# Side-chain edits in a minibinder against an ABC transporter domain

The target is an ABC transporter domain-containing protein from Bacteroidales.

Target sequence: MNIDRITFQSVVPQVFESQKEALHSEVWNRELTFEKGKLYLIEAASGRGKSTFCSYVLGYRHDYSGQVLFNDVPTSTFKVRDWVEARRLHISHLFQELRLFPELTAFENIVIKNKLTNFKSQEQIATWFEQLGIADKMHERIGRMSFGQQQRVALIRALVQPFDFLLVDEPISHLDDKNAAVMAEMMMKEAREQGAGVLVTSIGKHMDLPYERVVKL

Starting binder sequence: MTKDERRQRKEFAFLMLDLLQAFAAFHIEFLNNPKTSRDDYELAKKLLPIVQKHIAELKEELKQ

Predicted structure:
Amino acid sequence: MNIDRITFQSVVPQVFESQKEALHSEVWNRELTFEKGKLYLIEAASGRGKSTFCSYVLGYRHDYSGQVLFNDVPTSTFKVRDWVEARRLHISHLFQELRLFPELTAFENIVIKNKLTNFKSQEQIATWFEQLGIADKMHERIGRMSFGQQQRVALIRALVQPFDFLLVDEPISHLDDKNAAVMAEMMMKEAREQGAGVLVTSIGKHMDLPYERVVKL
Amino acid sequence: MTKDERRQRKEFAFLMLDLLQAFAAFHIEFLNNPKTSRDDYELAKKLLPIVQKHIAELKEELKQ
């Protein structure tokens, strides 16, 4: 099922239920729709709120009232199969914790994900390694690479699937960092080519991008 | 490790487990398919034991 919209309809995390009328959120206890093809910044006051938002979108937590809708379908009706399909074909993510496999090469970490769909050719993947300045590290074990090099590999892994939405949690943003700018450009180019929406979550400092809307979580 | 960091790790562990289980299911079938290319077969043969090890580790992490 292609996802053209993600709607938070009166979504209130269970821990906030008793105080929901006092919330100063543009997301919680509201109706908010994220549209495919648009770029959004979701500003959180804390990492907990950011993580909660991401978990509701990806279906790993359900401790909320209200509904998260994909198009007009409440995700509360989803079975395991529906979530597996959504995460494989329709929603990709790039999280702060990279969870790359240190005993595998950078390329092998990408192949694990790319083989689920065969979405990108090896030539396309190699081109991304070149553009991110880590082509000479493509066959090096992740555990021997710097954290910044691992971040670049994790970006490639996020891009080697089809997606209607890309969810970026704790973005790779040091606004004056040369590598962060190249990563942001690559991310946005691929999202545009796929016609995808992009949801960037942040606690404060964020990538300088042309956000369609900035919402306070 | 703070309580919030532990919670985030568990939530991310679900994402990784989902990925690795899909990989394992696919590559078990590929190892049994005579039409699988030699390169794909050898790559799956190398990666599947490592993936299964990490699946077991993630399942143990999620039990706690």
């Amino acid at each position: 099922m292609n996802i053209d919209r993600i709607t938070f309809q009166s979504v209130v995390p269970q821990v906030f239920e008793s105080q929901k009328e006092a919330l100063h959120s543009e997301v919680w206890n509201r109706e908010l729709t994220f549209e495919k093809g648009k770029l959004y910044l979701i500003e959180a006051a804390s990492g907990r709120g950011k993580s909660t938002f991401c978990s509701y979108v990806l279906g790993y937590r359900h401790d909320y009232s209200g509904q998260v809708l994909f198009n007009d379908v409440p995700t509360s009706t989803f079975k395991v199969r529906d979530w597996v399909e959504a995460r494989r074909l329709h929603i990709s993510h790039l999280f702060q914790e990279l969870r790359l496999f240190p005993e595998l090469t950078a390329f092998e970490n990408i192949v694990i994900k790319n083989k689920l769909t065969n979405f990108k050719s090896q030539e396309q993947i190699a081109t991304w390694f070149e553009q991110l300045g880590i082509a000479d590290k493509m066959h090096e074990r992740i555990g021997r690479m710097s954290f910044g090099q691992q971040q670049r590999v994790a970006l490639i892994r996020a891009l080697v699937q089809p997606f209607d939405f890309l969810l970026v949690d704790e973005p790779i943003s040091h606004l004056d960092d040369k590598n962060a700018a190249v990563m942001a450009e690559m991310m946005m180019k691929e999202a545009r080519e796929q016609g995808a929406g992009v949801l960037v979550t942040s606690i404060g400092k964020h990538m300088d991008l042309p956000y369609e809307r900035v919402v306070k979580l | 490790m703070t309580k919030d960091e532990r919670r985030q790790r568990k939530e991310f562990a679900f994402l990784m487990l989902d990925l690795l289980q899909a990989f394992a299911a696919f590559h078990i079938e590929f190892l049994n398919n005579p039409k699988t290319s030699r390169d794909d077969y050898e790559l799956a043969k190398k990666l599947l034991p490592i993936v299964q090890k990490h699946i077991a580790e993630l399942k143990e992490e999620l039990k706690q």

All structures and changes in binding described here are computed predictions, and none has been checked by experiment.

## Step 1: L20→P + L43→I

L20→P + L43→I is predicted to weaken binding greatly, so the starting design remains the running best. There, L20 in the binder's first helix rests on target F101, and L43 in its second helix touches target V111. The variant cannot be placed reliably on the target. A proline breaking the helix is the likely cause, though the two edits are not separated.

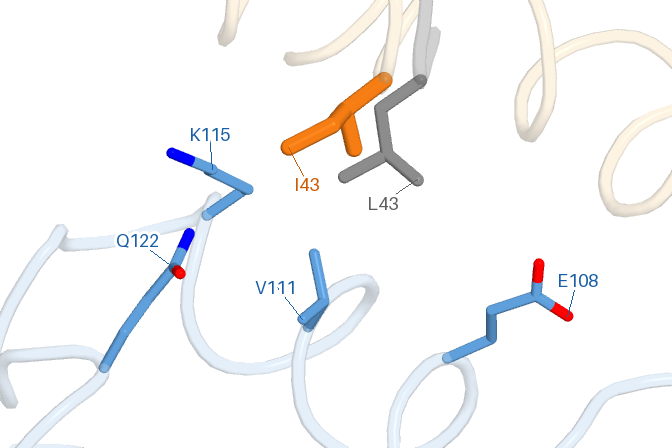
L43→I near target E108, V111 and K115, with the old side chain in gray, the new one in orange and target residues in blue. Each close-up shows one of several predicted models, with close polar atoms joined by dashes; a bond that most other predictions lack is treated as absent in the text.

## Step 2: F12→K

F12→K leaves predicted binding about the same and is not kept. The phenylalanine lies against target F95, E97, L98 and R99. Lysine retains only F95 and E97, while binder M16 picks up target R157. The lysine's long aliphatic stem may partly stand in for the ring.

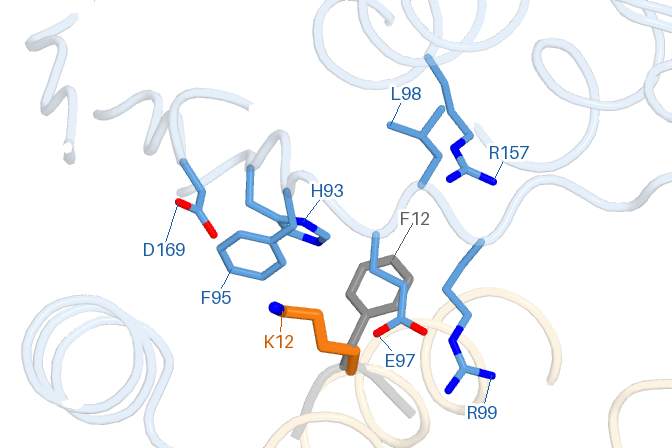
F12→K among target F95, E97, L98 and R99.

## Step 3: F23→Y + H54→V

By the score, F23→Y + H54→V is far inferior to the running best and is dropped. Binder F23 normally touches target I112, and binder H54 sits against target F101 and E103, hydrogen-bonding to the glutamate. Valine cannot make that bond, which may contribute, but there is no trustworthy model of the new complex to show it.

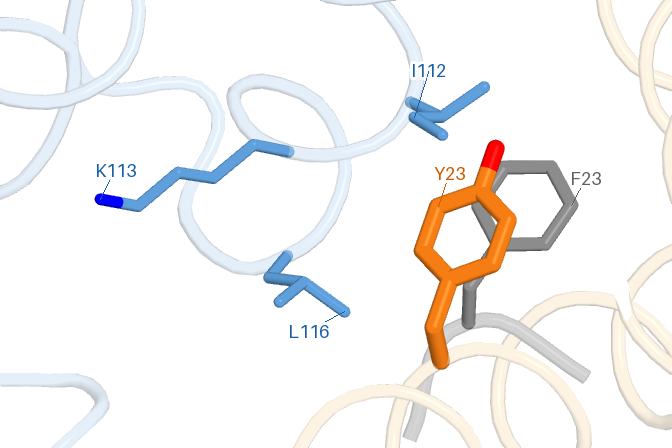
F23→Y beside target I112, K113 and L116.

## Step 4: D4→E

D4→E makes no appreciable difference to the score, and the aspartate stays. Near the binder's N-terminus, D4 forms a salt bridge with target R48. The longer glutamate instead lies against target G47 and R48 and hydrogen-bonds to the R48 backbone, apparently an even trade of polar contacts.

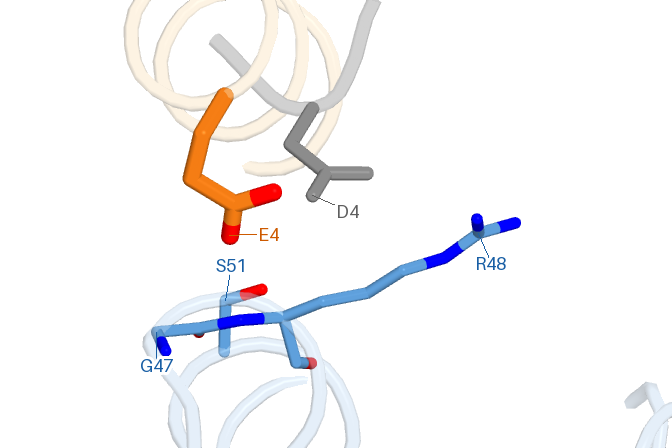
D4→E next to target G47, R48 and S51.

## Step 5: A22→V

With A22→V, predicted binding is essentially unchanged, so the edit is set aside. Valine keeps the alanine's contact with target L116 and also reaches target V84. Binder F23 and F26 gain packing too, but binder R9 loses its salt bridge to target E97, perhaps offsetting the additions.

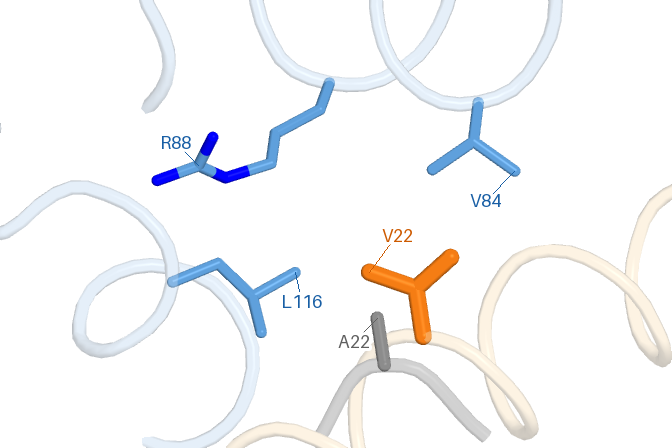
A22→V with target V84, R88 and L116.

## Step 6: L15→M + L47→V

L15→M + L47→V scores level with the running best and does not replace it. Binder L15 touches target L58, Y60, H93 and F95, of which methionine keeps Y60 and F95. At binder position 47, valine exchanges target E108 for L104 and I112. Both side chains remain hydrophobic, and the packing seems to rearrange without net benefit.

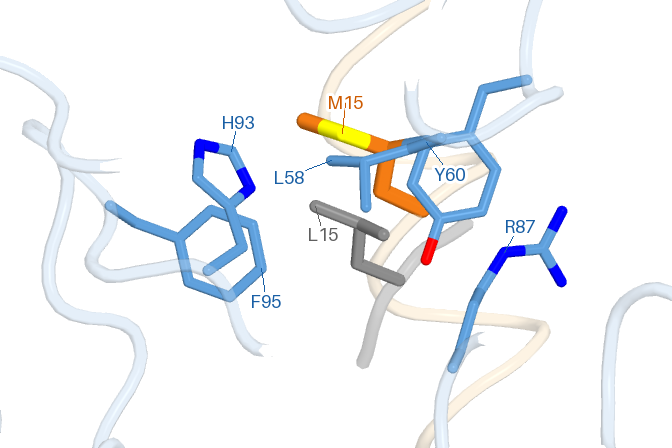
L15→M near target L58, Y60, H93 and F95.

## Step 7: R7→W + I50→E

R7→W + I50→E is predicted to weaken binding and is discarded. Binder R7 sits near the like-charged target R48, while binder I50 leans on target E103 and L104. The variant's placement is too uncertain to read contacts from. Putting a carboxylate beside target E103 plausibly costs more than removing the arginine repulsion gains, although the bulky tryptophan could also be responsible.

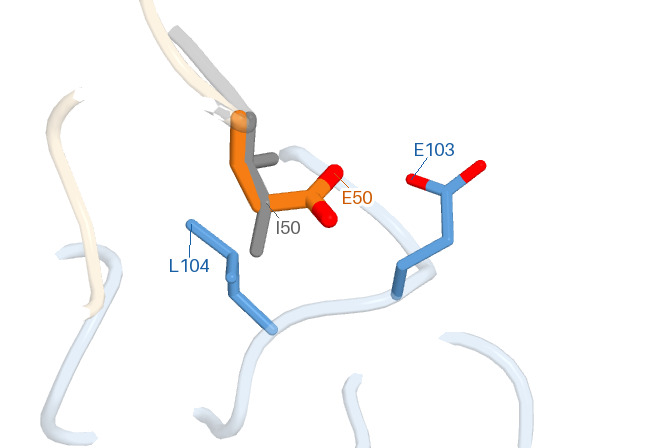
I50→E beside target E103 and L104.

## Step 8: F23→Y + L43→Y

The score hardly moves with F23→Y + L43→Y, and neither edit is kept. Binder position 23 shifts from target I112 to K113 and L116. Binder Y43 retains target V111, adds K115 and hydrogen-bonds to the I112 backbone, while binder F12, M16 and L19 each lose some packing. Since Y23 is tolerated here, H54→V becomes the likelier culprit in step 3.

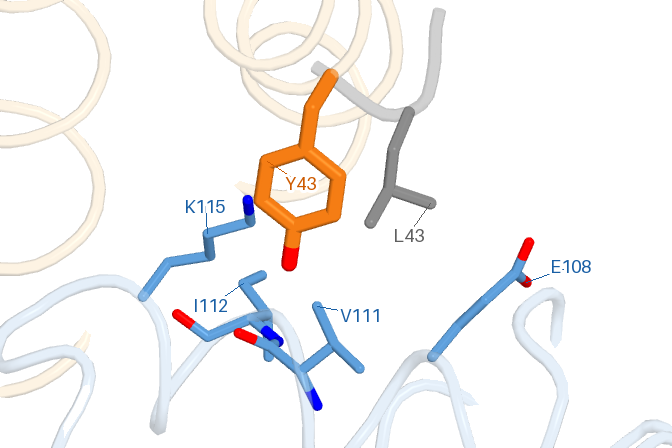
L43→Y among target V111, I112 and K115.

## Step 9: M16→W + L20→F

M16→W + L20→F is predicted to strengthen binding greatly and becomes the running best. Where methionine touches target R99 and F101, tryptophan spreads across H93, L98, R99 and R157 and hydrogen-bonds to E97. One helical turn along, binder F20 keeps the leucine's contact with target F101 and adds R99.

This target loop appears to suit broad aromatic rings, which can lie against both arginine and hydrophobic side chains, and the indole also supplies a hydrogen-bond donor. The gain belongs to the pair, and comes despite binder D4 losing its salt bridge to target R48.

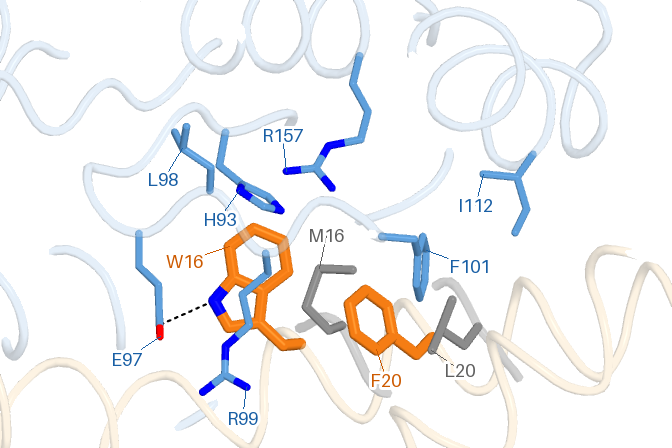
M16→W + L20→F with target H93, E97, L98, R99, F101 and R157.

## Step 10: F14→Q + F26→Q

F14→Q + F26→Q is superior by the score, and both edits are carried forward. Each glutamine keeps its predecessor's target partners: Y60 for position 14, and K115 and L116 for position 26. Binder A22 gains target L116, while binder L15 loses target F95. These contacts do not explain the improvement; the two sites may be exposed enough to prefer polar side chains.

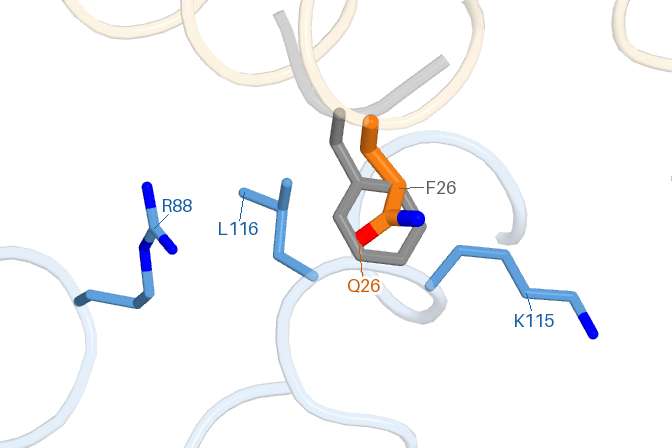
F26→Q near target R88, K115 and L116.

## Step 11: D39→E

Predicted binding is much the same after D39→E, which is not adopted. The aspartate, on the binder's second helix, has no consistent partner on the target, and glutamate only grazes target Q122. The position seems too peripheral for an extra methylene to matter.

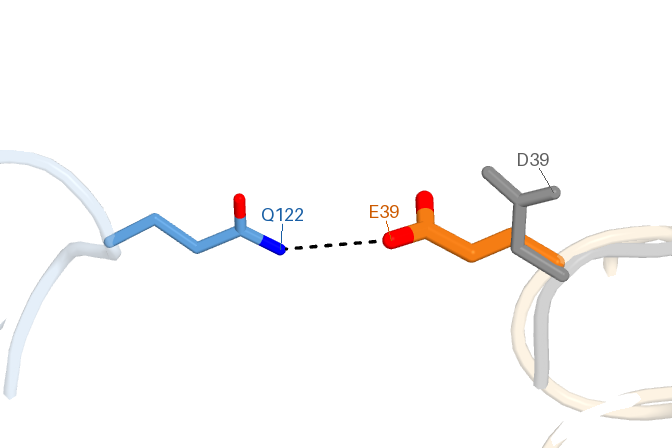
D39→E and target Q122.

## Step 12: L15→M + L47→A

L15→M + L47→A is neither superior nor inferior by the score, so both leucines stay. Methionine keeps target Y60 and H93 and adds F95. Alanine gives up target E108 but still touches L104 and I112. Together with step 6, this suggests that binder position 47 tolerates a smaller nonpolar residue, at least alongside M15.

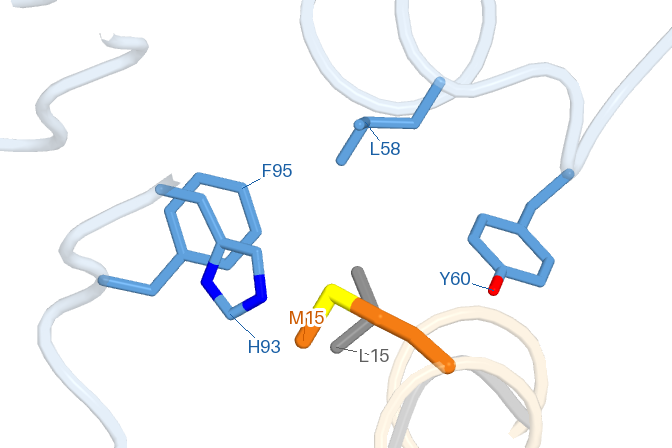
L15→M with target L58, Y60, H93 and F95.

## Step 13: E11→A

E11→A is predicted to strengthen binding and joins the running best. The glutamate hydrogen-bonds to target S51 and forms a salt bridge with R61, whereas alanine simply nestles against target Y60 and R61. Binder D4 now pairs with target R61 and touches V15, although it also approaches the like-charged D63, and binder R9 loses its bridge to target E97. A small side chain may let the helix settle more comfortably, with D4 taking over the charge pairing.

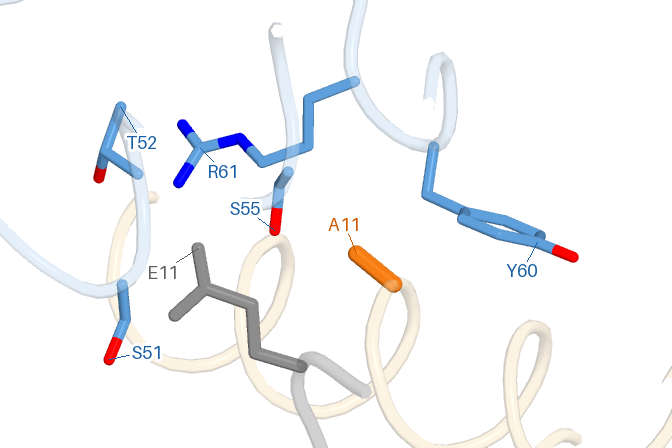
E11→A among target S51, S55, Y60 and R61.

## Step 14: L15→P + I50→M

L15→P + I50→M comes out inferior by the score and is rejected. Proline still touches target Y60, but methionine retains only target E103, losing the isoleucine's contacts with F101 and L104. The hydrogen bond from binder W16 to target E97 also disappears. Distortion of the first helix, poorer packing from the second, or both could account for the decline.

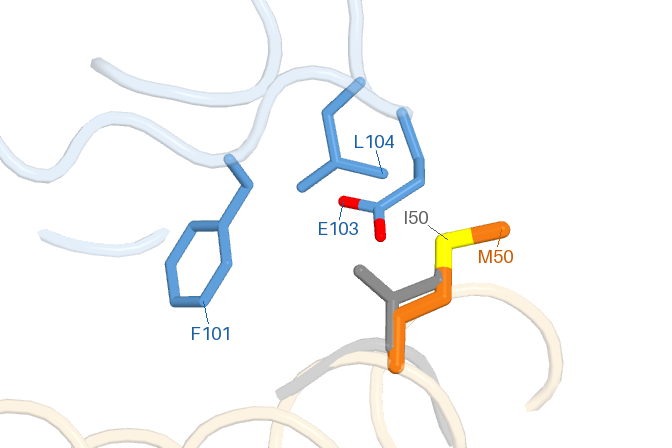
I50→M beside target F101, E103 and L104.

## Step 15: V51→R + H54→F

For V51→R + H54→F, the prediction is much weaker binding, and the running best stands. Binder V51 touches target F101, while binder H54 fits against target F101, P102 and E103 and hydrogen-bonds to the last. No dependable bound arrangement emerges for the variant. Arginine probably brings unwelcome bulk and charge to a hydrophobic contact, and phenylalanine, like valine earlier, cannot replace the histidine's hydrogen bond.

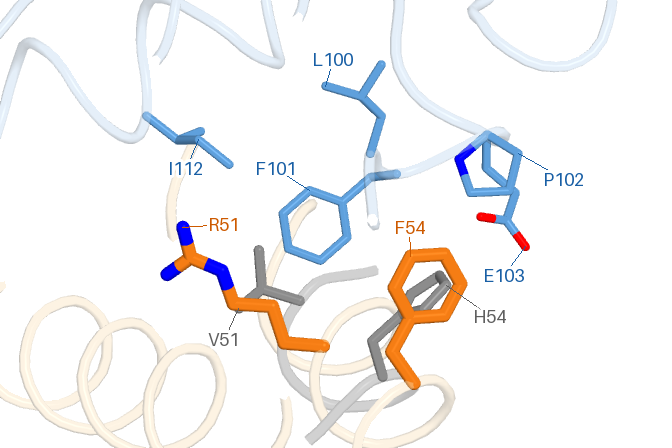
V51→R + H54→F near target F101, P102 and E103.

## The final design and what the target wants

The best design carries E11→A + F14→Q + M16→W + L20→F + F26→Q and is far superior to the start by the score, with a confidently modelled interface.

Final sequence: MTKDERRQRKAFAQLWLDLFQAFAAQHIEFLNNPKTSRDDYELAKKLLPIVQKHIAELKEELKQ

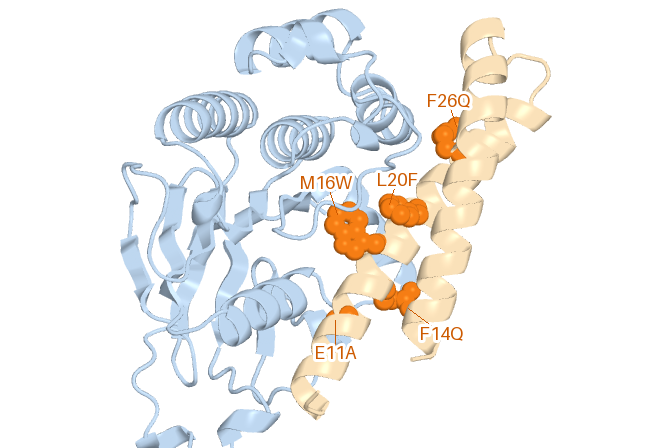
The final complex, with the target pale blue, the binder pale orange and the side chains that differ from the start as orange spheres.

The predictions favor a binder that covers the target's H93 to L104 stretch with both helices. From the first, they prefer large aromatics, W16 and F20 together. From the second, they favor keeping the hydrophobic I50 and V51 against target F101, and H54 hydrogen-bonded to target E103, although these positions are only ever changed in paired edits.

Around that core, the predictions favor alanine at binder position 11, against target Y60 and R61, and the glutamine pair at 14 and 26. Binder F23 and L47 cover target I112, while binder D18, D40, K46, K53 and E61 form modelled salt bridges with target R87, K115, E108, E103 and R99, respectively. Binder positions 4, 12, 22 and 39 accept the alternatives tried without benefit.

The features to avoid, as inferred from the pairs predicted to weaken binding, are proline within the first helix, charged residues at binder positions 50 and 51, and a side chain at 54 that cannot hydrogen-bond to target E103.